# Fitting a helical minibinder to a Pseudomonas barstar-domain protein

A binder for this site on a Pseudomonas barstar (barnase inhibitor) domain-containing protein must cover exposed aromatic rings while accommodating the charged side chains and backbone groups beside them. Burying nonpolar surface is favorable, but burying a polar group without a partner has a cost.

Target sequence: MLPFKFVDIPPSYDAAEVFYVQIDPSIGIAEELIRALYYLLWLPGCFGFNWDALYDCLRDLSWIPCRKIVLVHVTLPELPREDLQVYLEILRDAVFDWVGDEGHEIEVVFREIDRLTVEDLLEK

Starting binder, 78 residues: DRELERGVREAEANGQSGLAWFREATQAEADRRFRDLVRRSRAADGESAAEVERAFEEFLRDVDSLPDRFLAIERRLQ

Predicted structure:
């Protein structure tokens, strides 16, 4: 099963305990998403602005001063299918990579209305 | 930086998270600048792709400093 949260109502998070970010609904191409994640997640200055670099960063997170990182998608980004699929695969793999690790935890949140689209993209 | 340091100091003096305060103080402006750049990248008003690209690069350089600025503030307060 997918390691994502699907919600009708955005959950409350304690900003003192959680590094919480919201993915802007205006994003429409992969370049915009990667640039947003750069500033939202405080990615290191050597970041390469590509999918492989994003995945490497999501497996590291050593610069984040919180154990728990939460990525909330206000809406599912309206990216081309291939790009959205790669993004979702990266998120899935990153969440699984942290399972059982005491260093960090990633929670990825989508709207319940987006569940079927996310599931269809990842059931290849 | 002095305004950000004061805010972090006051938050921590009140038992609040300095990190949470710092992010709240800086995030809204970063989000506003990002949305403006996305809007400009799609506008048909004559701004070239190269001009918008330079503006994105400037924005990313500006926000790249935020983590180190927070850590420097914390070091001074500790």
């Amino acid at each position: 099963m997918l390691p994502f949260k699907f919600v009708d109502i955005p959950p409350s998070y304690d900003a003192a305990e959680v590094f919480y970010v919201q993915i802007d609904p205006s994003i429409g191409i992969a370049e915009e998403l990667i640039r947003a994640l750069y500033y939202l997640l405080w990615l290191p200055g050597c970041f390469g602005f590509n999918w492989d670099a994003l995945y490497d960063c999501l497996r590291d997170l050593s610069w984040i001063p919180c154990r728990k990182i939460v990525l909330v998608h206000v809406t599912l980004p309206e990216l081309p299918r291939e790009d959205l699929q790669v993004y979702l695969e990266i998120l899935r793999d990153a969440v699984f990579d942290w399972v059982g690790d005491e260093g960090h935890e990633i929670e990825v949140v989508f709207r319940e209305i987006d569940r079927l689209t996310v599931e269809d993209l990842l059931e290849k | 930086d002095r305004e950000l340091e004061r805010g972090v100091r006051e938050a921590e003096a009140n038992g609040q998270s300095g990190l949470a305060w710092f992010r709240e103080a800086t995030q809204a402006e970063a989000d506003r600048r990002f949305r403006d750049l996305v809007r400009r990248s799609r506008a048909a008003d004559g701004e070239s792709a190269a001009e918008v690209e330079r503006a994105f690069e400037e924005f990313l350089r500006d926000v790249d400093s935020l983590p180190d600025r927070f850590l420097a503030i914390e070091r001074r307060l500790q």

The binder meets the target mainly through helices 2 and 3. Each round mutates the reference, the best binder up to that point. All structures and binding outcomes here are computed, not measured.

## Helix 2 and its charged surroundings

Round 1 tries R23W: a far worse binder, by prediction. In helix 2, R23 lies against target F19 and W42 and hydrogen-bonds to the backbone of target Y20. The variant cannot be placed reliably on the target. A rigid indole probably cannot reach that backbone as a slender, flexible side chain does.

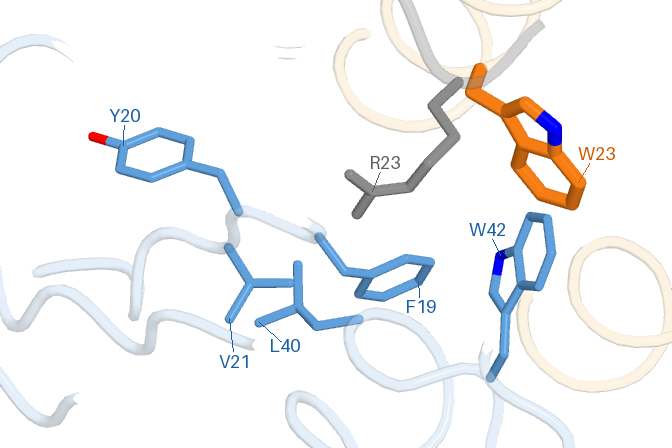
R23W, laid onto the earlier design's pose near target F19, Y20 and W42, with the old side chain gray, the new one orange and target residues blue. These views use one predicted model apiece and draw its polar contacts as dashes; the text follows the consensus of the predictions, so the two can differ.

In round 2, F34V+V38A makes for a far worse predicted binder. Binder F34 spans target I27, E32, R35, A36 and Y39, while V38, a turn along helix 2, touches target E32. With both shortened, no dependable binding mode emerges. Lost nonpolar coverage is a likely cause, though the two mutations cannot be separated here.

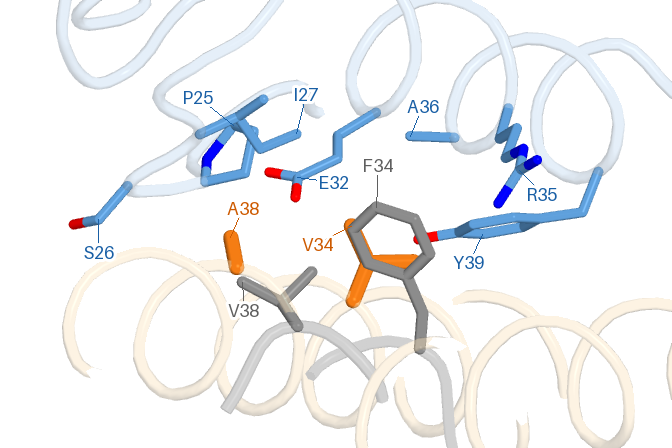
F34V+V38A near target I27, E32, R35, A36 and Y39.

Round 3 places R42V+F56H below the reference in predicted binding. Valine gives up binder R42's salt bridge to target E32 and its hydrogen bond to the target S26 backbone. In helix 3, H56 keeps the contact with target R35 and adds hydrogen bonds to it and E32, while binder E53 no longer crowds the like-charged target E31. These gains apparently fail to repay the loss of the arginine, the phenyl ring or both.

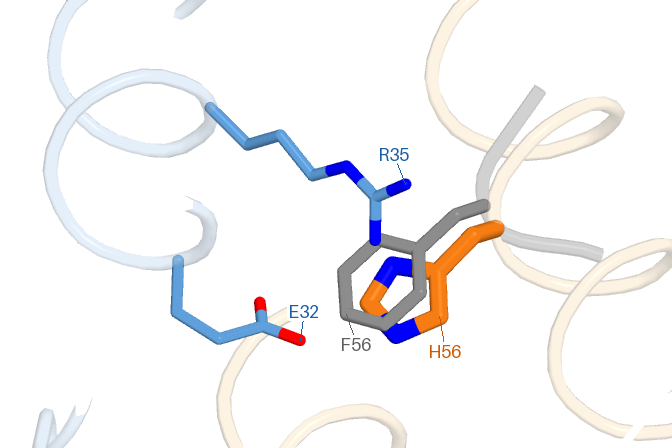
F56H beside target E32 and R35.

## The face around target R35 and Y38

Round 4 tries L60F: a better binder, by prediction. In helix 3, phenylalanine meets the same target residues as leucine, R35, Y38 and F49, although binder F34 loses touch with target I27 and E32. A broad, flat ring plausibly fits better among two aromatics and an arginine. L60F joins the reference.

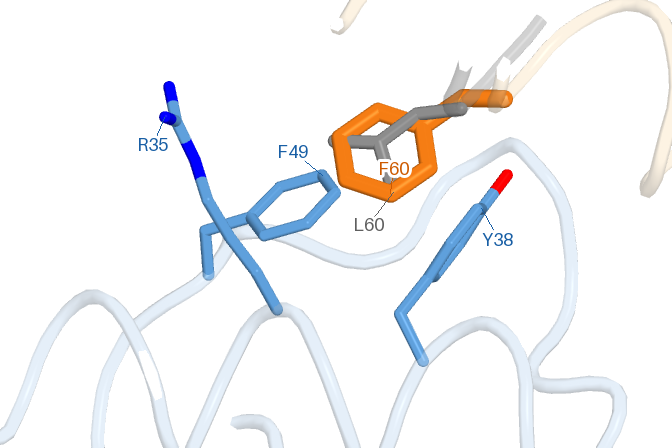
L60F among target R35, Y38 and F49.

In round 5, A20L+F34M makes for a worse predicted binder. Position 20, early in helix 2, switches from target A15 to Y13, and M34 retains the ring's contacts with target R35, A36 and Y39. Binder Q27 gains target L40, while binder S17 loses target A16. Leucine may displace this end of the helix, or methionine may fill its space less well.

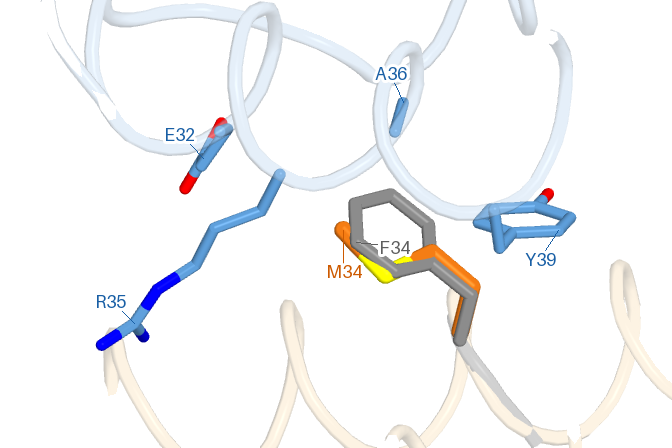
F34M near target R35, A36 and Y39.

Round 6 leaves D64A about level with the reference in predicted binding. D64, in helix 3, touches and hydrogen-bonds to target Y38, which alanine only grazes. The bond seems to be worth little, perhaps because water serves both partners equally well. The reference keeps D64.

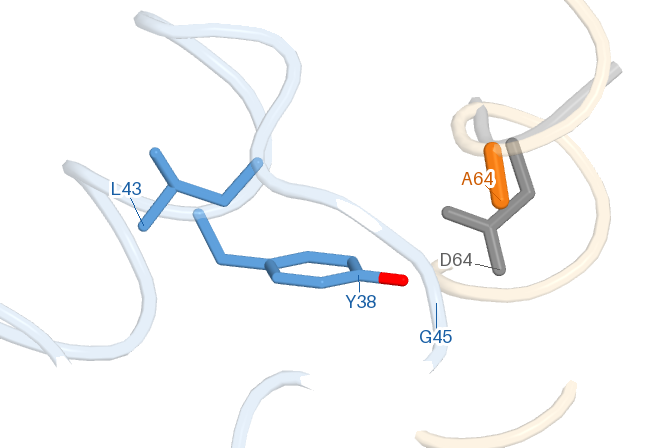
D64A beside target Y38.

## Target W42, Y39 and their neighbors

Round 7 tries G7A+E74Y: a better binder, by prediction. Neither original residue holds a lasting contact with the target, nor does A7 in helix 1. Y74, late in helix 3, rests against target P65, while binder F70 gains target W42 and binder L71 gains both. Tyrosine suits a proline's nonpolar ring, and alanine may steady its helix, so either could contribute. Both are carried forward.

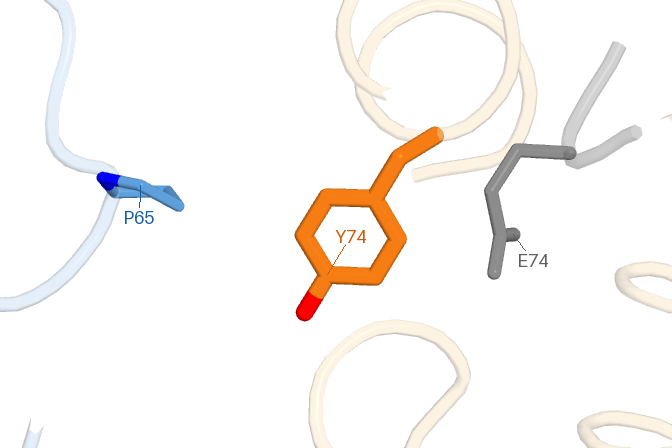
E74Y beside target P65.

In round 8, F22Y+F59M makes for a worse predicted binder. Position 22 in helix 2 still touches target W42, and position 59 in helix 3 still touches target Y39. The contacts do not explain the decline, though one mutation adds a hydroxyl that needs a partner and the other removes a ring.

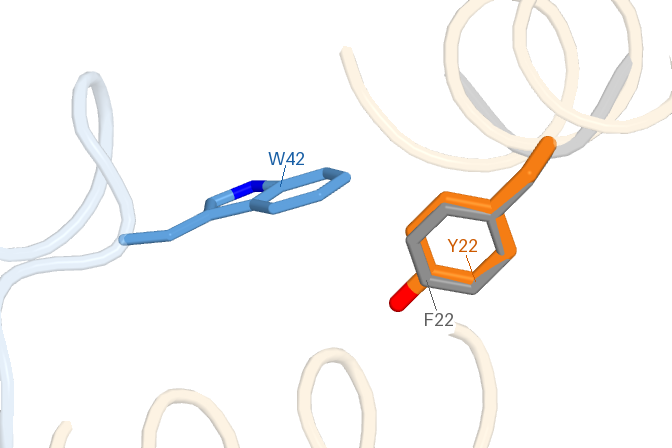
F22Y beside target W42.

Round 9 puts R23K about level with the reference in predicted binding. Lysine reproduces the contacts with target F19 and W42 and the hydrogen bond to the Y20 backbone. Together with round 1, this suggests that the position needs a flexible chain ending in a positively charged donor. R23 stays.

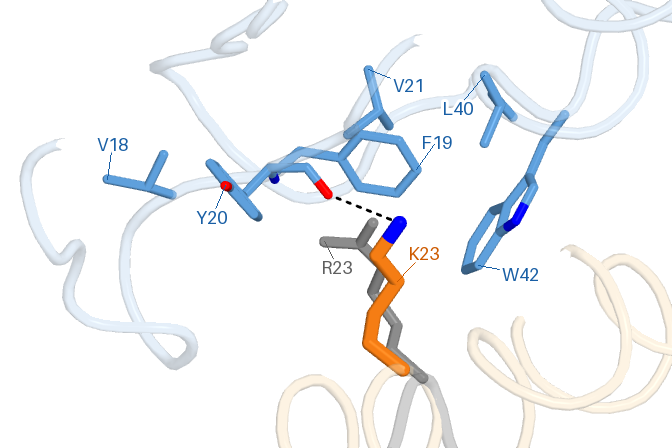
R23K near target F19, Y20 and W42.

Round 10 tries F34V alone: a far worse binder, by prediction. Valine touches target I27 and A36 but lets go of R35 and Y39. Binder A30 gains target L40 and binder S41 bonds to target E32, while binder S17 and L19 lose their contacts with target A16, W42 and P65. Such scattered changes suggest that the large ring seats the whole of helix 2.

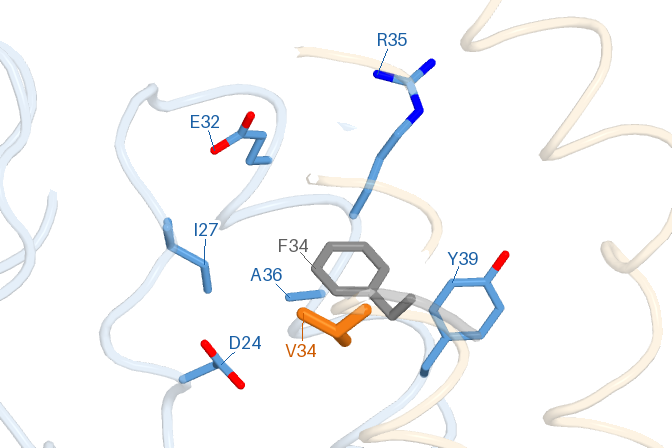
F34V near target I27, R35, A36 and Y39.

In round 11, P67R makes for a better predicted binder. Arginine keeps proline's contact with target W42 and adds a hydrogen bond to that residue's backbone. The gain could come from this bond or from removing proline, which lacks the amide hydrogen that helix 3 would ordinarily use. P67R enters the reference.

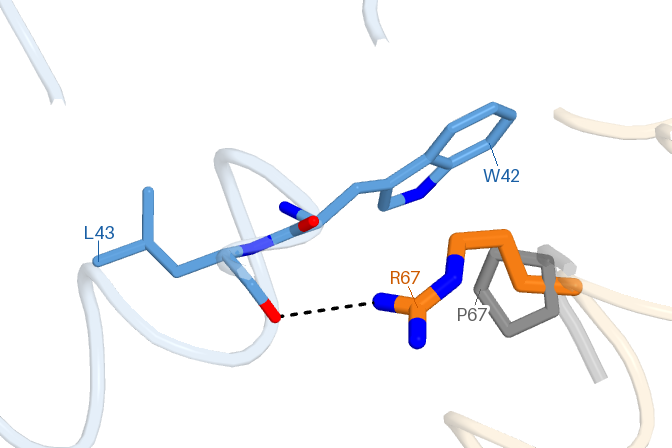
P67R near target W42 and L43.

## Along helices 2 and 3

Round 12 leaves A43Q about level with the reference in predicted binding. Neither residue at this helix 2 position keeps contact with the target, so the added amide presumably faces water. The mutation is set aside.

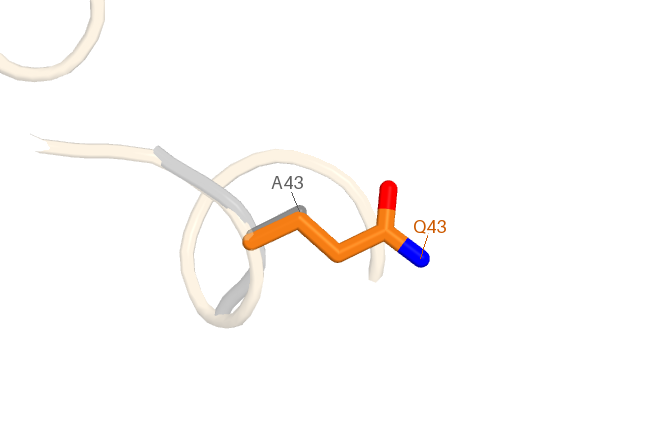
A43Q, with no target residue close enough to be drawn.

Round 13 tries L19P+F60A: a worse binder, by prediction. At the start of helix 2, P19 keeps target P65 but loses W42. A60 keeps target Y38 but loses R35 and F49. Binder R75 also loses a hydrogen bond to the target W63 backbone. New contacts from binder R23, V63 and R67 to target Y20, Y39 and L43, respectively, apparently cannot offset the thinner nonpolar packing.

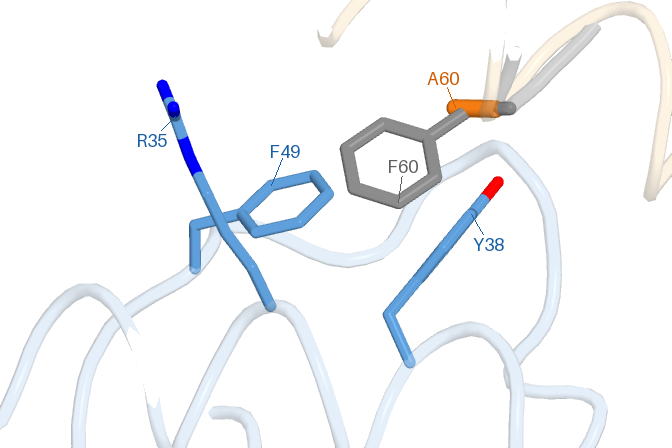
F60A among target R35, Y38 and F49.

In round 14, A30L+D31E makes for an essentially unchanged predicted binder and is not retained. In helix 2, L30 touches target Y39 as alanine does, but E31 loses aspartate's hydrogen bond and only brushes that ring. Binder V63 gains target Y39, and binder R67 bonds to the target L43 backbone. Gains and losses may cancel, or all may be small.

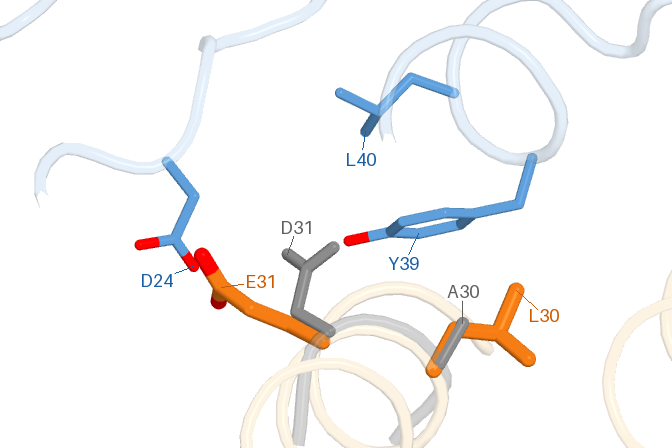
A30L+D31E near target D24, Y39 and L40.

Round 15 puts D31N about level with the reference in predicted binding. Asparagine has nearly the shape of aspartate and preserves the hydrogen bond to target Y39, so the negative charge appears dispensable. D31 stays.

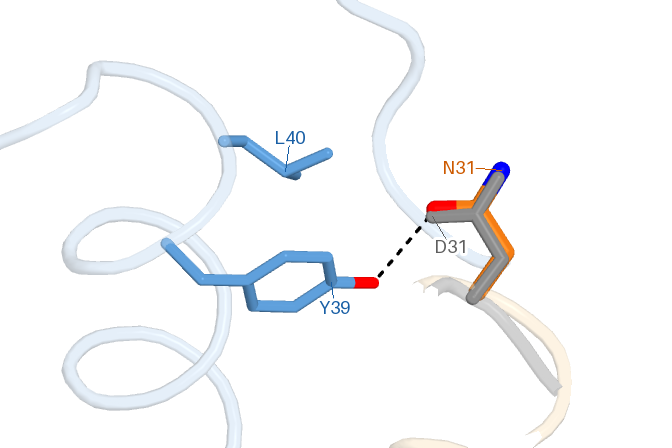
D31N near target Y39 and L40.

Round 16 tries L19R+L71S: a far worse binder, by prediction. From helices 2 and 3, both leucines cover target W42 and P65. R19 instead bonds to the target A16 backbone, and S71 loses steady contact. Binder V63 and R67 make the same gains as in round 14, but binder D64 packs less against target Y38 and binder R75 loses its backbone bond. The polar replacements probably leave a nonpolar patch uncovered, though their separate shares are unknown.

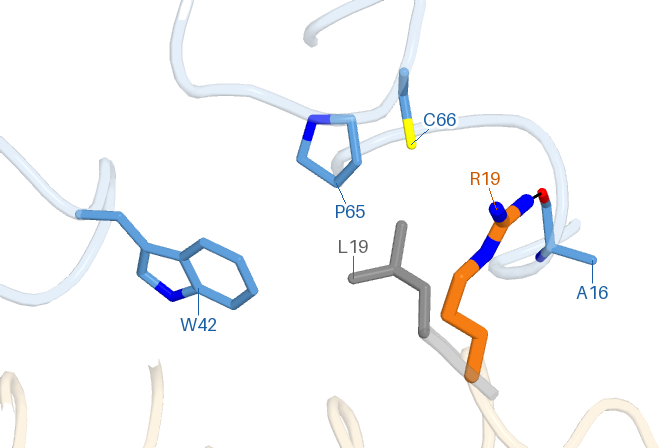
L19R near target A16, W42 and P65.

In round 17, R67V makes for an essentially unchanged predicted binder. Valine still touches target W42 but cannot hydrogen-bond to its backbone. This suggests that the gain in round 11 owes more to replacing proline than to the new bond. R67 remains in the reference.

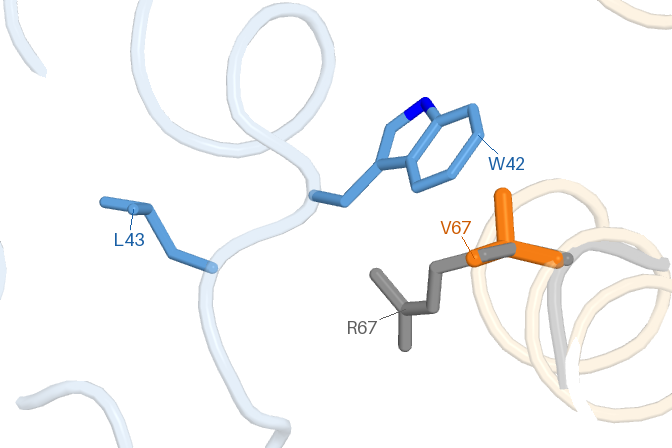
R67V near target W42 and L43.

Round 18 leaves A49R+R67V about level with the reference in predicted binding. V67 again touches target W42 without the backbone bond, and position 49 in helix 3 has no lasting target contact as either residue. The added arginine appears neutral, and neither mutation is kept.

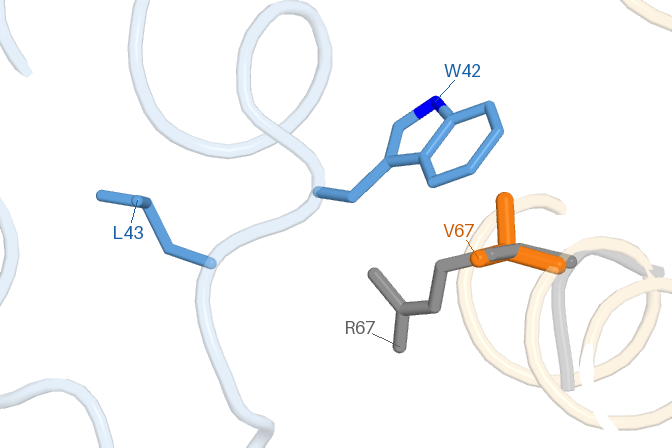
R67V near target W42 and L43, in the variant that also carries A49R.

## The assembled interface

The best design is the one from round 11, carrying G7A+L60F+P67R+E74Y. It is predicted to bind far better than the starting binder, and its interface is modelled with confidence.

Final binder: DRELERAVREAEANGQSGLAWFREATQAEADRRFRDLVRRSRAADGESAAEVERAFEEFFRDVDSLRDRFLAIYRRLQ

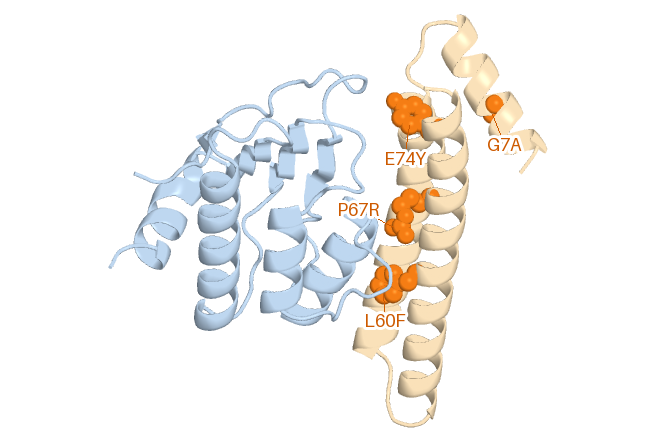
The whole final complex, with the target pale blue, the binder pale orange and side chains that differ from the start as orange spheres.

The predictions favor broad nonpolar coverage of two target patches. Around target R35, Y38, Y39 and F49, they favor phenylalanine at binder positions 34 and 60. Around target W42 and P65, they favor the binder's L19, F22, F70, L71 and Y74, although these are not tested singly.

Among polar contacts, binder position 23 suits arginine or lysine reaching the target Y20 backbone. Binder R42, paired with target E32, is prudent to keep, as are F56 and F59, though the evidence comes from paired mutations. Position 67 accepts arginine or valine, and the hydrogen bonds from binder positions 31, 64 and 67 appear to add little.

The predictions argue against tryptophan at binder position 23, a small side chain at 34, proline at 67, and replacing the leucines at 19 and 71 together with polar residues. On this target, extra hydrogen bonds are not expected to make up for lost nonpolar packing.